# A Two-Helix Binder on a BsuPI-Related Protein

One residue in this binding site stood out for having no side chain: a glycine at the start of a strand, where a binder could come right up to the backbone. It belonged to our target, a BsuPI-related putative proteinase inhibitor from Ectobacillus, of which this sequence may be one domain.

The target: MYTFEVEARPQGSQLEVRLILTNTSENRLIMTFPSSQQFEVIISAKERQVYKYSADKMFSQALTKVELEPGETKVWKAVWKYDIPGAKEKSYKVLAELQPIEVNDESVKSGIFQKVLLVGGAKQEQ

The starting design, a 66-residue minibinder: QTEEQQNAQDAAMYRAMLRQLLQRRKAAGKKASKQQRQQQQRQLQELRMSYIALLRQRIAEWARAA

Co-folded model of the target and the binder:
């Protein structure tokens, strides 16, 4: 058993998004990823993408692994700096996911490492 | 104390409590009744749920620290 949580925190002129995985089982958790990219964050306003974590990054194509002993937590972070017009919208949809291909030698079920948040200072009637 | 240090302390505490419960389960062992096995499972679930509650409290504290 594990917990997967996603939180987002406005920090003045930026939004920090955290993906938080904790091994709450009694056994070691081993996650295998197909590249050095282990997660993705996509932020949208009115169905228009305004941020994608991987868009300006390069990743090695080697397998990578994350190992967590019982009780251990790993945090992945992405920061969106509000220098794009979309940052002025009433609300944002944040899609965050981990992208493992295997967990403890089993293939990954769709959607178990994915969360969607609604974030932002949505004003009622603007 | 950093967030990484706090996470490590929380994990160490969880592992210590988990070891105690698993040792008690092993000691009760092969002759444990159905009721004893159910109690052991409830204790593990209670430990897990308590730890999840602690983790959620930590996340909420982070969200408020802005």
């Amino acid at each position: 058993m594990y917990t997967f949580e996603v939180e987002a925190r406005p920090q003045g002129s930026q939004l920090e998004v955290r993906l938080i995985l904790t091994n709450t089982s009694e056994n070691r958790l081993i996650m295998t990823f197909p590249s050095s990219q282990q997660f993705e964050v996509i932020i949208s306003a009115k169905e228009r993408q305004v941020y994608k974590y991987s868009a300006d990054k390069m990743f090695s194509q080697a397998l990578t692994k994350v190992e967590l002993e019982p009780g251990e937590t790993k945090v992945w972070k992405a920061v969106w700096k509000y220098d794009i017009p979309g940052a002025k919208e009433k609300s944002y949809k944040v899609l965050a996911e981990l992208q493992p291909i295997e967990v403890n030698d089993e293939s990954v079920k769709s959607g178990i490492f994915q969360k969607v948040l609604l974030v932002g200072g949505a004003k009622q009637e603007q | 104390q950093t967030e990484e240090q706090q996470n490590a302390q929380d994990a160490a505490m969880y592992r210590a409590m988990l070891r105690q419960l698993l040792q008690r389960r092993k000691a009760a062992g092969k002759k444990a009744s159905k009721q004893q096995r159910q109690q052991q499972q409830r204790q593990l679930q209670e430990l897990r749920m308590s730890y999840i509650a602690l983790l959620r409290q930590r996340i909420a504290e982070w969200a408020r620290a802005a």

Every structure here was computed, and every effect on binding was estimated by scoring those models rather than by measurement.

The glycine was target Gly71. The binder's first helix lay beside it and along the loops carrying target Glu26 and Pro70, while its second helix crossed the strands toward target Arg9. Each mutant was compared with the best design up to that point, which I'll call the working design.

## Along the two helices

We begin with A63L, which was far inferior to the starting design by the score. Binder Ala63, near the end of the second helix, had only grazed target Arg9. With leucine there, the complex could not be modelled with confidence. So slight an original contact offered little explanation for so large a loss.

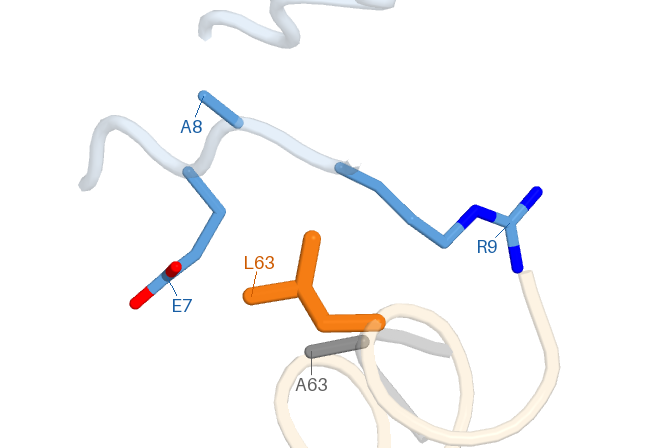
A63L near target Glu7, Ala8 and Arg9, with the old side chain in gray, the new one in orange and target residues in blue. These views use one predicted model apiece and draw its polar contacts as dashes; only those that persist from model to model count as bonds in the text.

The A11Q mutant was predicted to bind much more weakly. Binder Ala11, on the first helix, had nestled against target Gly71 and Glu72, and glutamine left no reliable binding arrangement. An alanine facing a glycine lets two backbones approach closely, so I would infer that the longer side chain had too little room.

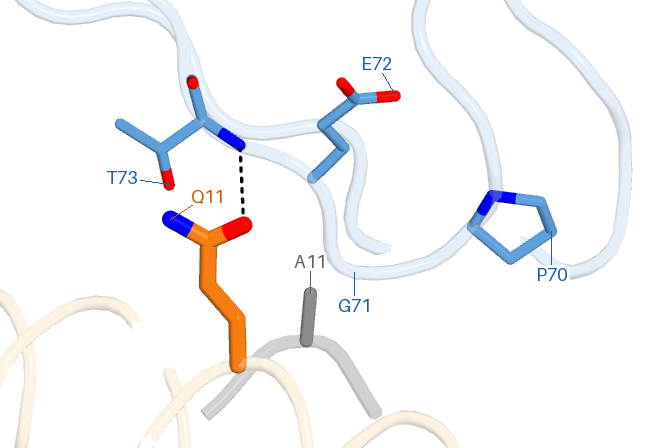
A11Q beside target Pro70, Gly71, Glu72 and Thr73.

With L55F, the design became greatly inferior by the score. Binder Leu55, in the middle of the second helix, had rested on target Thr22, and the mutant had no dependable placement. Phenylalanine is also hydrophobic, but its broad, rigid ring may have been a poor match for the space over that threonine.

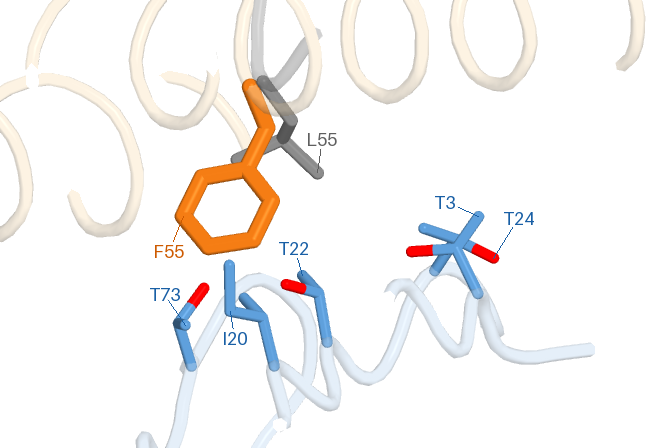
L55F among target Thr3, Ile20, Thr22, Thr24 and Thr73.

Next came W62M, also predicted to bind far more weakly. Binder Trp62 had spread across target Glu7, Ala8, Arg9, Glu16 and Arg18, with a backbone hydrogen bond to Arg9. The methionine mutant's position was uncertain. Long charged side chains have nonpolar stems on which a tryptophan can lie, and slender methionine probably could not cover the same surface.

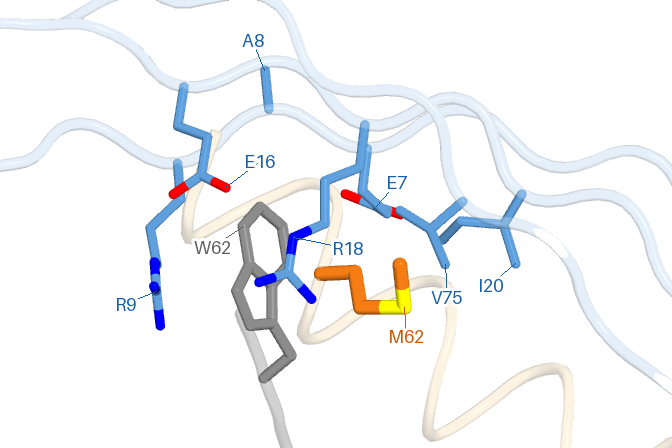
W62M with target Glu7, Ala8, Arg9, Glu16 and Arg18.

The R15Y substitution proved markedly inferior by the score. From the first helix, binder Arg15 had lain against target Pro70, hydrogen-bonded to its backbone and formed a salt bridge with target Glu72. Tyrosine yielded no trustworthy complex. Its ring could in principle stack on proline, but the missing positive charge likely mattered beside the glutamate.

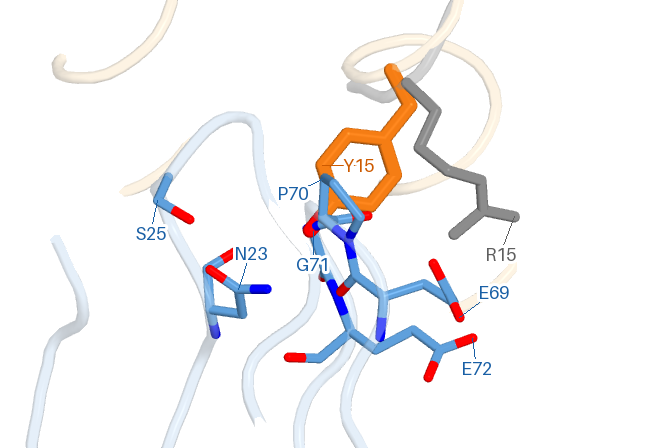
R15Y near target Glu69, Pro70, Gly71 and Glu72.

For A63D, the prediction was much weaker binding. Alanine's faint touch on target Arg9 gave way to a complex that could not be placed reliably. Aspartate is a poor helix former and might have been repelled by target Glu7. Neutral leucine had fared badly on this same design, however, so charge could not explain both results.

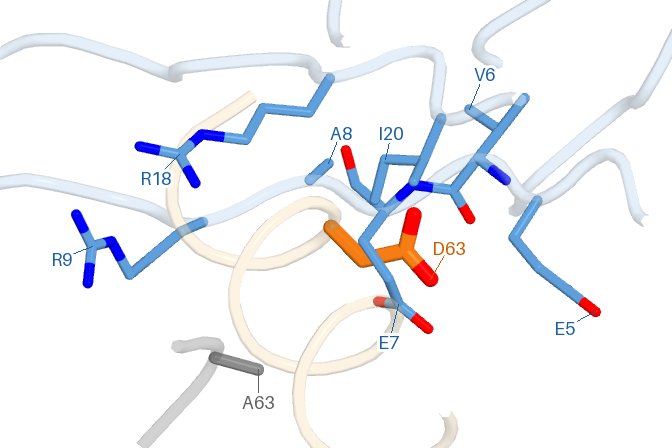
A63D near target Glu5, Glu7, Arg9 and Arg18.

## The loop around target Glu26

The L22R mutant was predicted to bind more tightly, and it became the working design. Binder Leu22, on the first helix, had leaned on target Glu26, whereas arginine hydrogen-bonded to that residue's backbone. A long polar side chain plausibly suited this acidic loop, although no salt bridge from it appeared.

Other contacts moved too. Binder Leu44 came to rest on target Glu26, binder Tyr14 and Leu18 stopped packing against target Pro70, and binder Arg48 left target Met1. The gain may therefore have reflected a small resettling of the interface as well as the new bond.

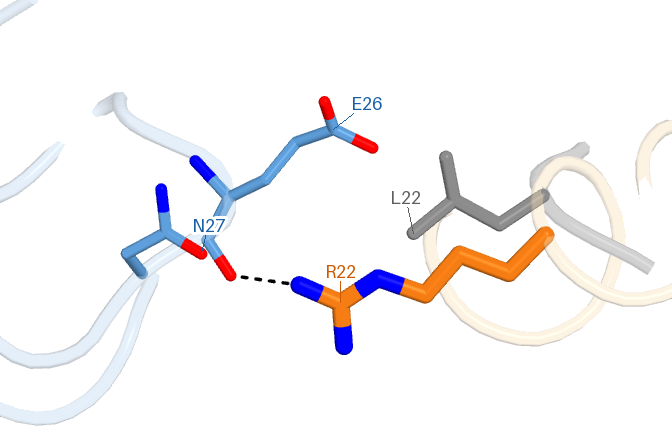
L22R beside target Glu26 and Asn27.

## The tail and second helix over the strands

By the score, A66L was about level with the working design, and it was not kept. Binder Ala66, at the tip of the tail, had by now only brushed target Arg9. Leucine lay against both Arg9 and Pro10 of the target. Extra packing at a presumably mobile chain end seemed to be worth little.

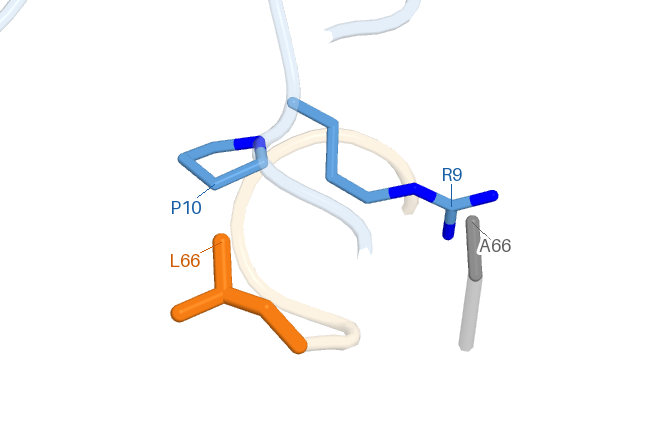
A66L next to target Arg9 and Pro10.

The L55E substitution was predicted to weaken binding greatly. Where binder Leu55 had covered target Thr22, glutamate left the binder without a convincing position. Sheltering a charge between helix and sheet costs it contact with water, and threonine offers no opposite charge in return, which may account for the loss.

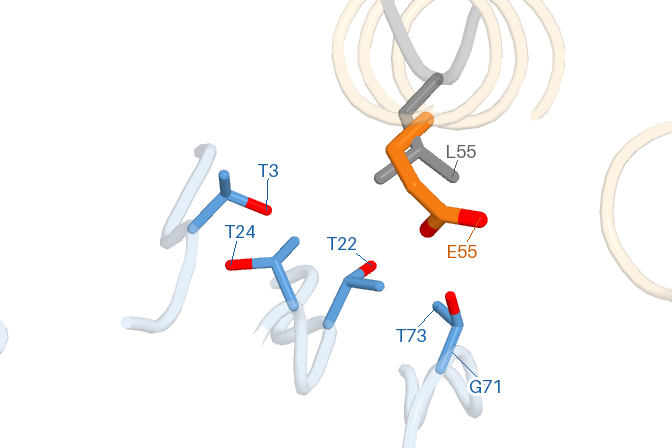
L55E among target Thr3, Thr22, Thr24, Gly71 and Thr73.

Then L55F was tried on the design carrying Arg22, and again it was far inferior by the score. As before, leucine's fit on target Thr22 was exchanged for an uncertain complex. Together, these mutants suggested that position 55 needed both a nonpolar side chain and roughly leucine's shape.

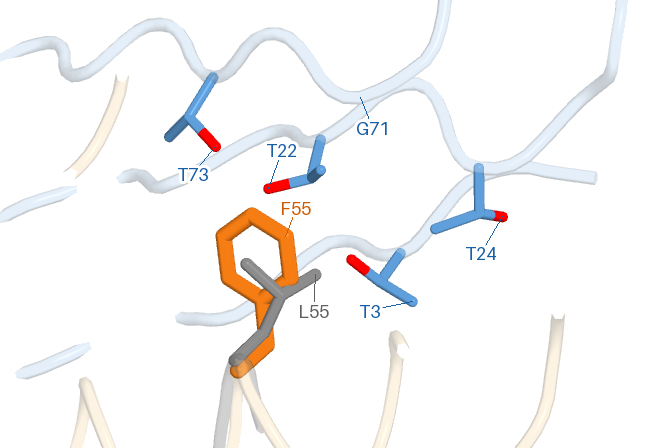
L55F with target Thr3, Thr22, Thr24, Gly71 and Thr73.

## The first helix against the loops

The Y14G mutant was expected to bind far more weakly than the working design. Binder Tyr14 had lain against target Thr24 and Gly71 and hydrogen-bonded to the backbone of Thr24. With glycine, no reliable complex emerged. Removing the side chain took away both ring and hydroxyl, and may also have loosened the helix.

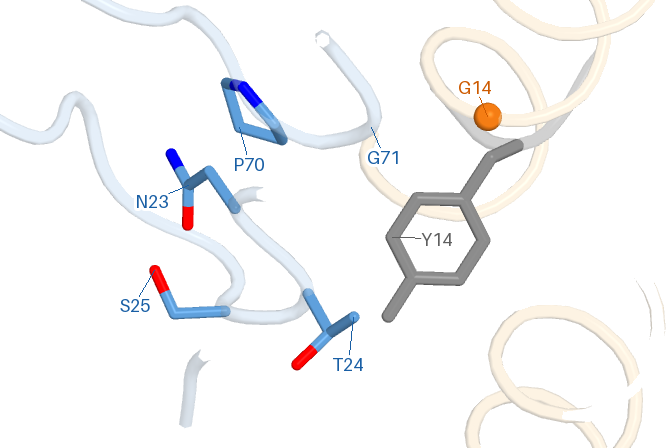
Y14G near target Thr24, Pro70 and Gly71.

Serine at the same position, Y14S, was likewise much inferior by the score. The mutant's placement was doubtful even though it retained a hydroxyl. On so short a side chain, that group probably could not reach the backbone of target Thr24, and there was no ring to cover target Gly71.

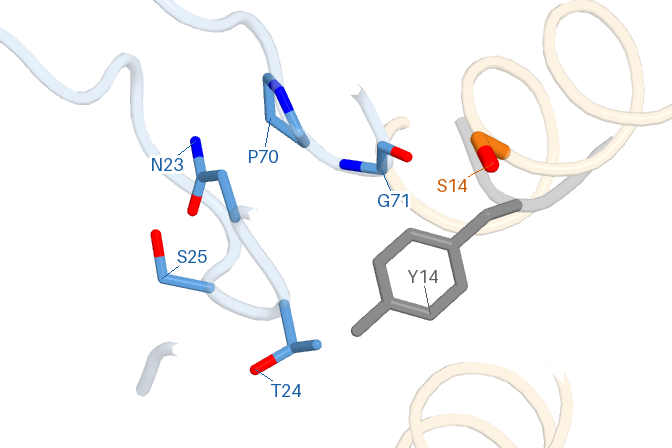
Y14S near target Asn23, Thr24, Pro70 and Gly71.

Y14H, too, brought a prediction of far weaker binding. Histidine supplied a ring and hydrogen-bonding groups, yet gave no credible fit to replace tyrosine's hold on target Thr24 and Gly71. It is shorter and more polar than tyrosine. All three substitutions were consistent with a need for a large ring with a hydrogen-bonding tip at just that distance.

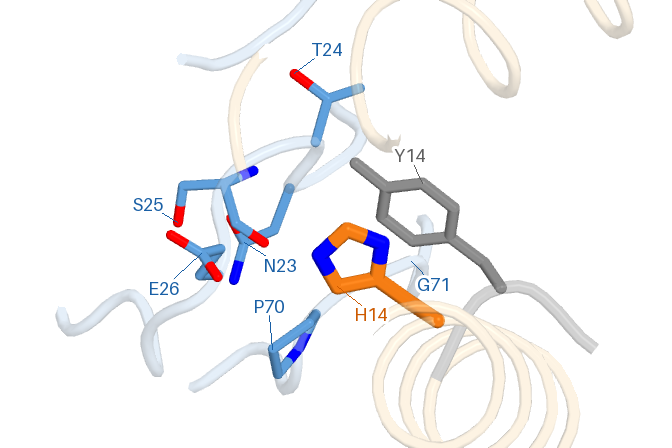
Y14H near target Thr24, Ser25, Pro70 and Gly71.

One helical turn along, L18R was inferior by a wide margin in the score. Binder Leu18 had pressed against target Glu26, and the arginine mutant had no well-defined binding position. Opposite charges might have seemed a natural pairing, but leucine was presumably using the glutamate's nonpolar stem. Binder Arg22 and Arg25 were also nearby, so positive charge may have become crowded.

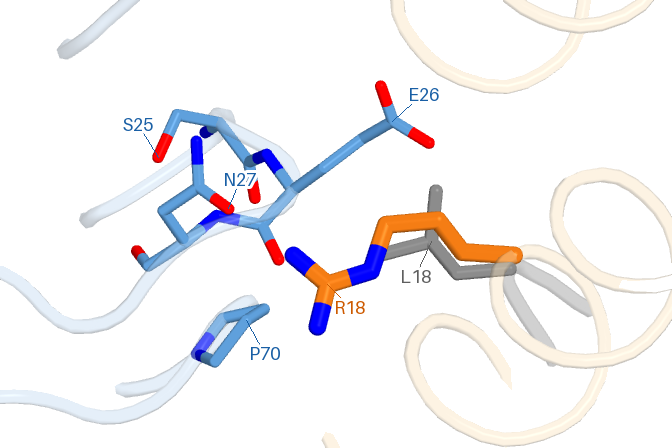
L18R beside target Ser25, Glu26, Asn27 and Pro70.

## The rim near target Glu7 and Arg9

The A66E mutant was superior by the score and took over as the working design. Binder Ala66 had made only glancing contact with target Arg9, and glutamate made no lasting contact with the target at all. Meanwhile, binder Ala63 began to pack against target Glu7. The end of the helix may have settled differently, but the contacts did not establish why the design improved.

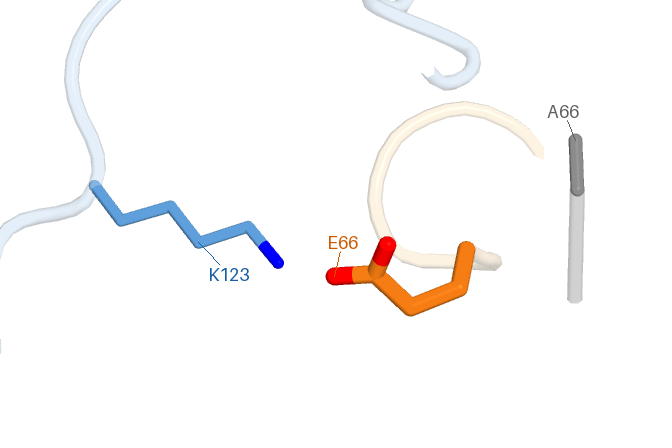
A66E with target Lys123.

On the design carrying Arg22 and Glu66, A63L was predicted to bind more tightly, and it was kept. Binder Leu63 lay on target Glu7, as alanine now had, presumably covering more of its nonpolar stem. This same substitution had been far inferior in the starting design. Its value thus depended on the background, perhaps because position 63 now met Glu7, although the roles of the two intervening substitutions were not separated.

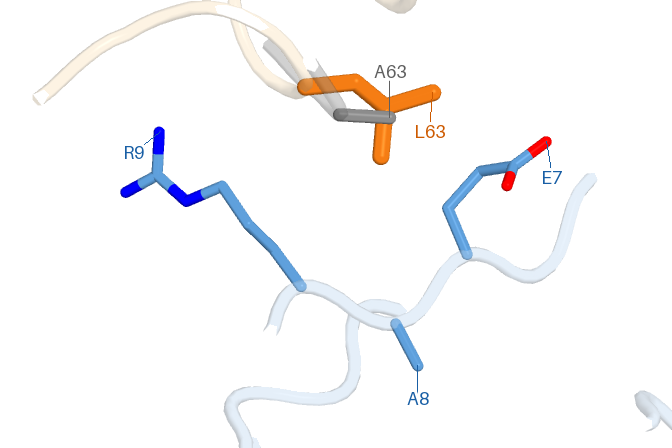
A63L beside target Glu7, Ala8 and Arg9.

## What the target wanted

The best design overall carried L22R, A66E and A63L. It was far superior to the starting design by the score, and its interface was predicted with confidence.

The final sequence: QTEEQQNAQDAAMYRAMLRQLRQRRKAAGKKASKQQRQQQQRQLQELRMSYIALLRQRIAEWLRAE

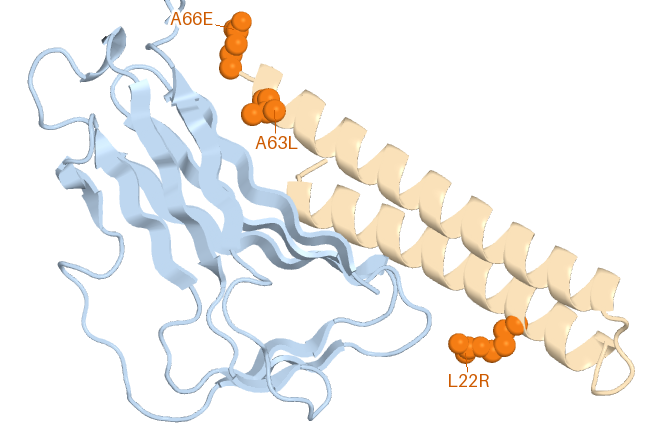
The final complex, with the target in pale blue, the binder in pale orange and the side chains changed from the start as orange spheres.

On the binder's first helix, the predictions favored a small Ala11 against target Gly71, Tyr14 reaching target Thr24, positive Arg15 beside target Pro70 and Glu72, and nonpolar Leu18 on target Glu26. On the second, they favored Leu55 over target Thr22 and the broad ring of Trp62 across the patch around target Arg9.

Binder Tyr51 and Ile59 added packing, and salt bridges joined binder Glu3, Arg25 and Arg56 to target Arg18, Glu26 and Glu5, respectively. These persisted in the final model, but were never tested by substitution.

The predicted gains came at the margins: arginine at binder position 22, glutamate at 66 and, with those in place, leucine at 63 against target Glu7. Neither Arg22 nor Glu66 held a steady target contact in the final model, so their benefit may have been indirect.

The models argued against extra bulk at binder positions 11 and 55, smaller side chains at 14 and 62, charge at 18 and 55, and loss of the arginine at 15. Although this surface was rich in glutamates, the predictions often favored nonpolar side chains shaped to lie along their stems.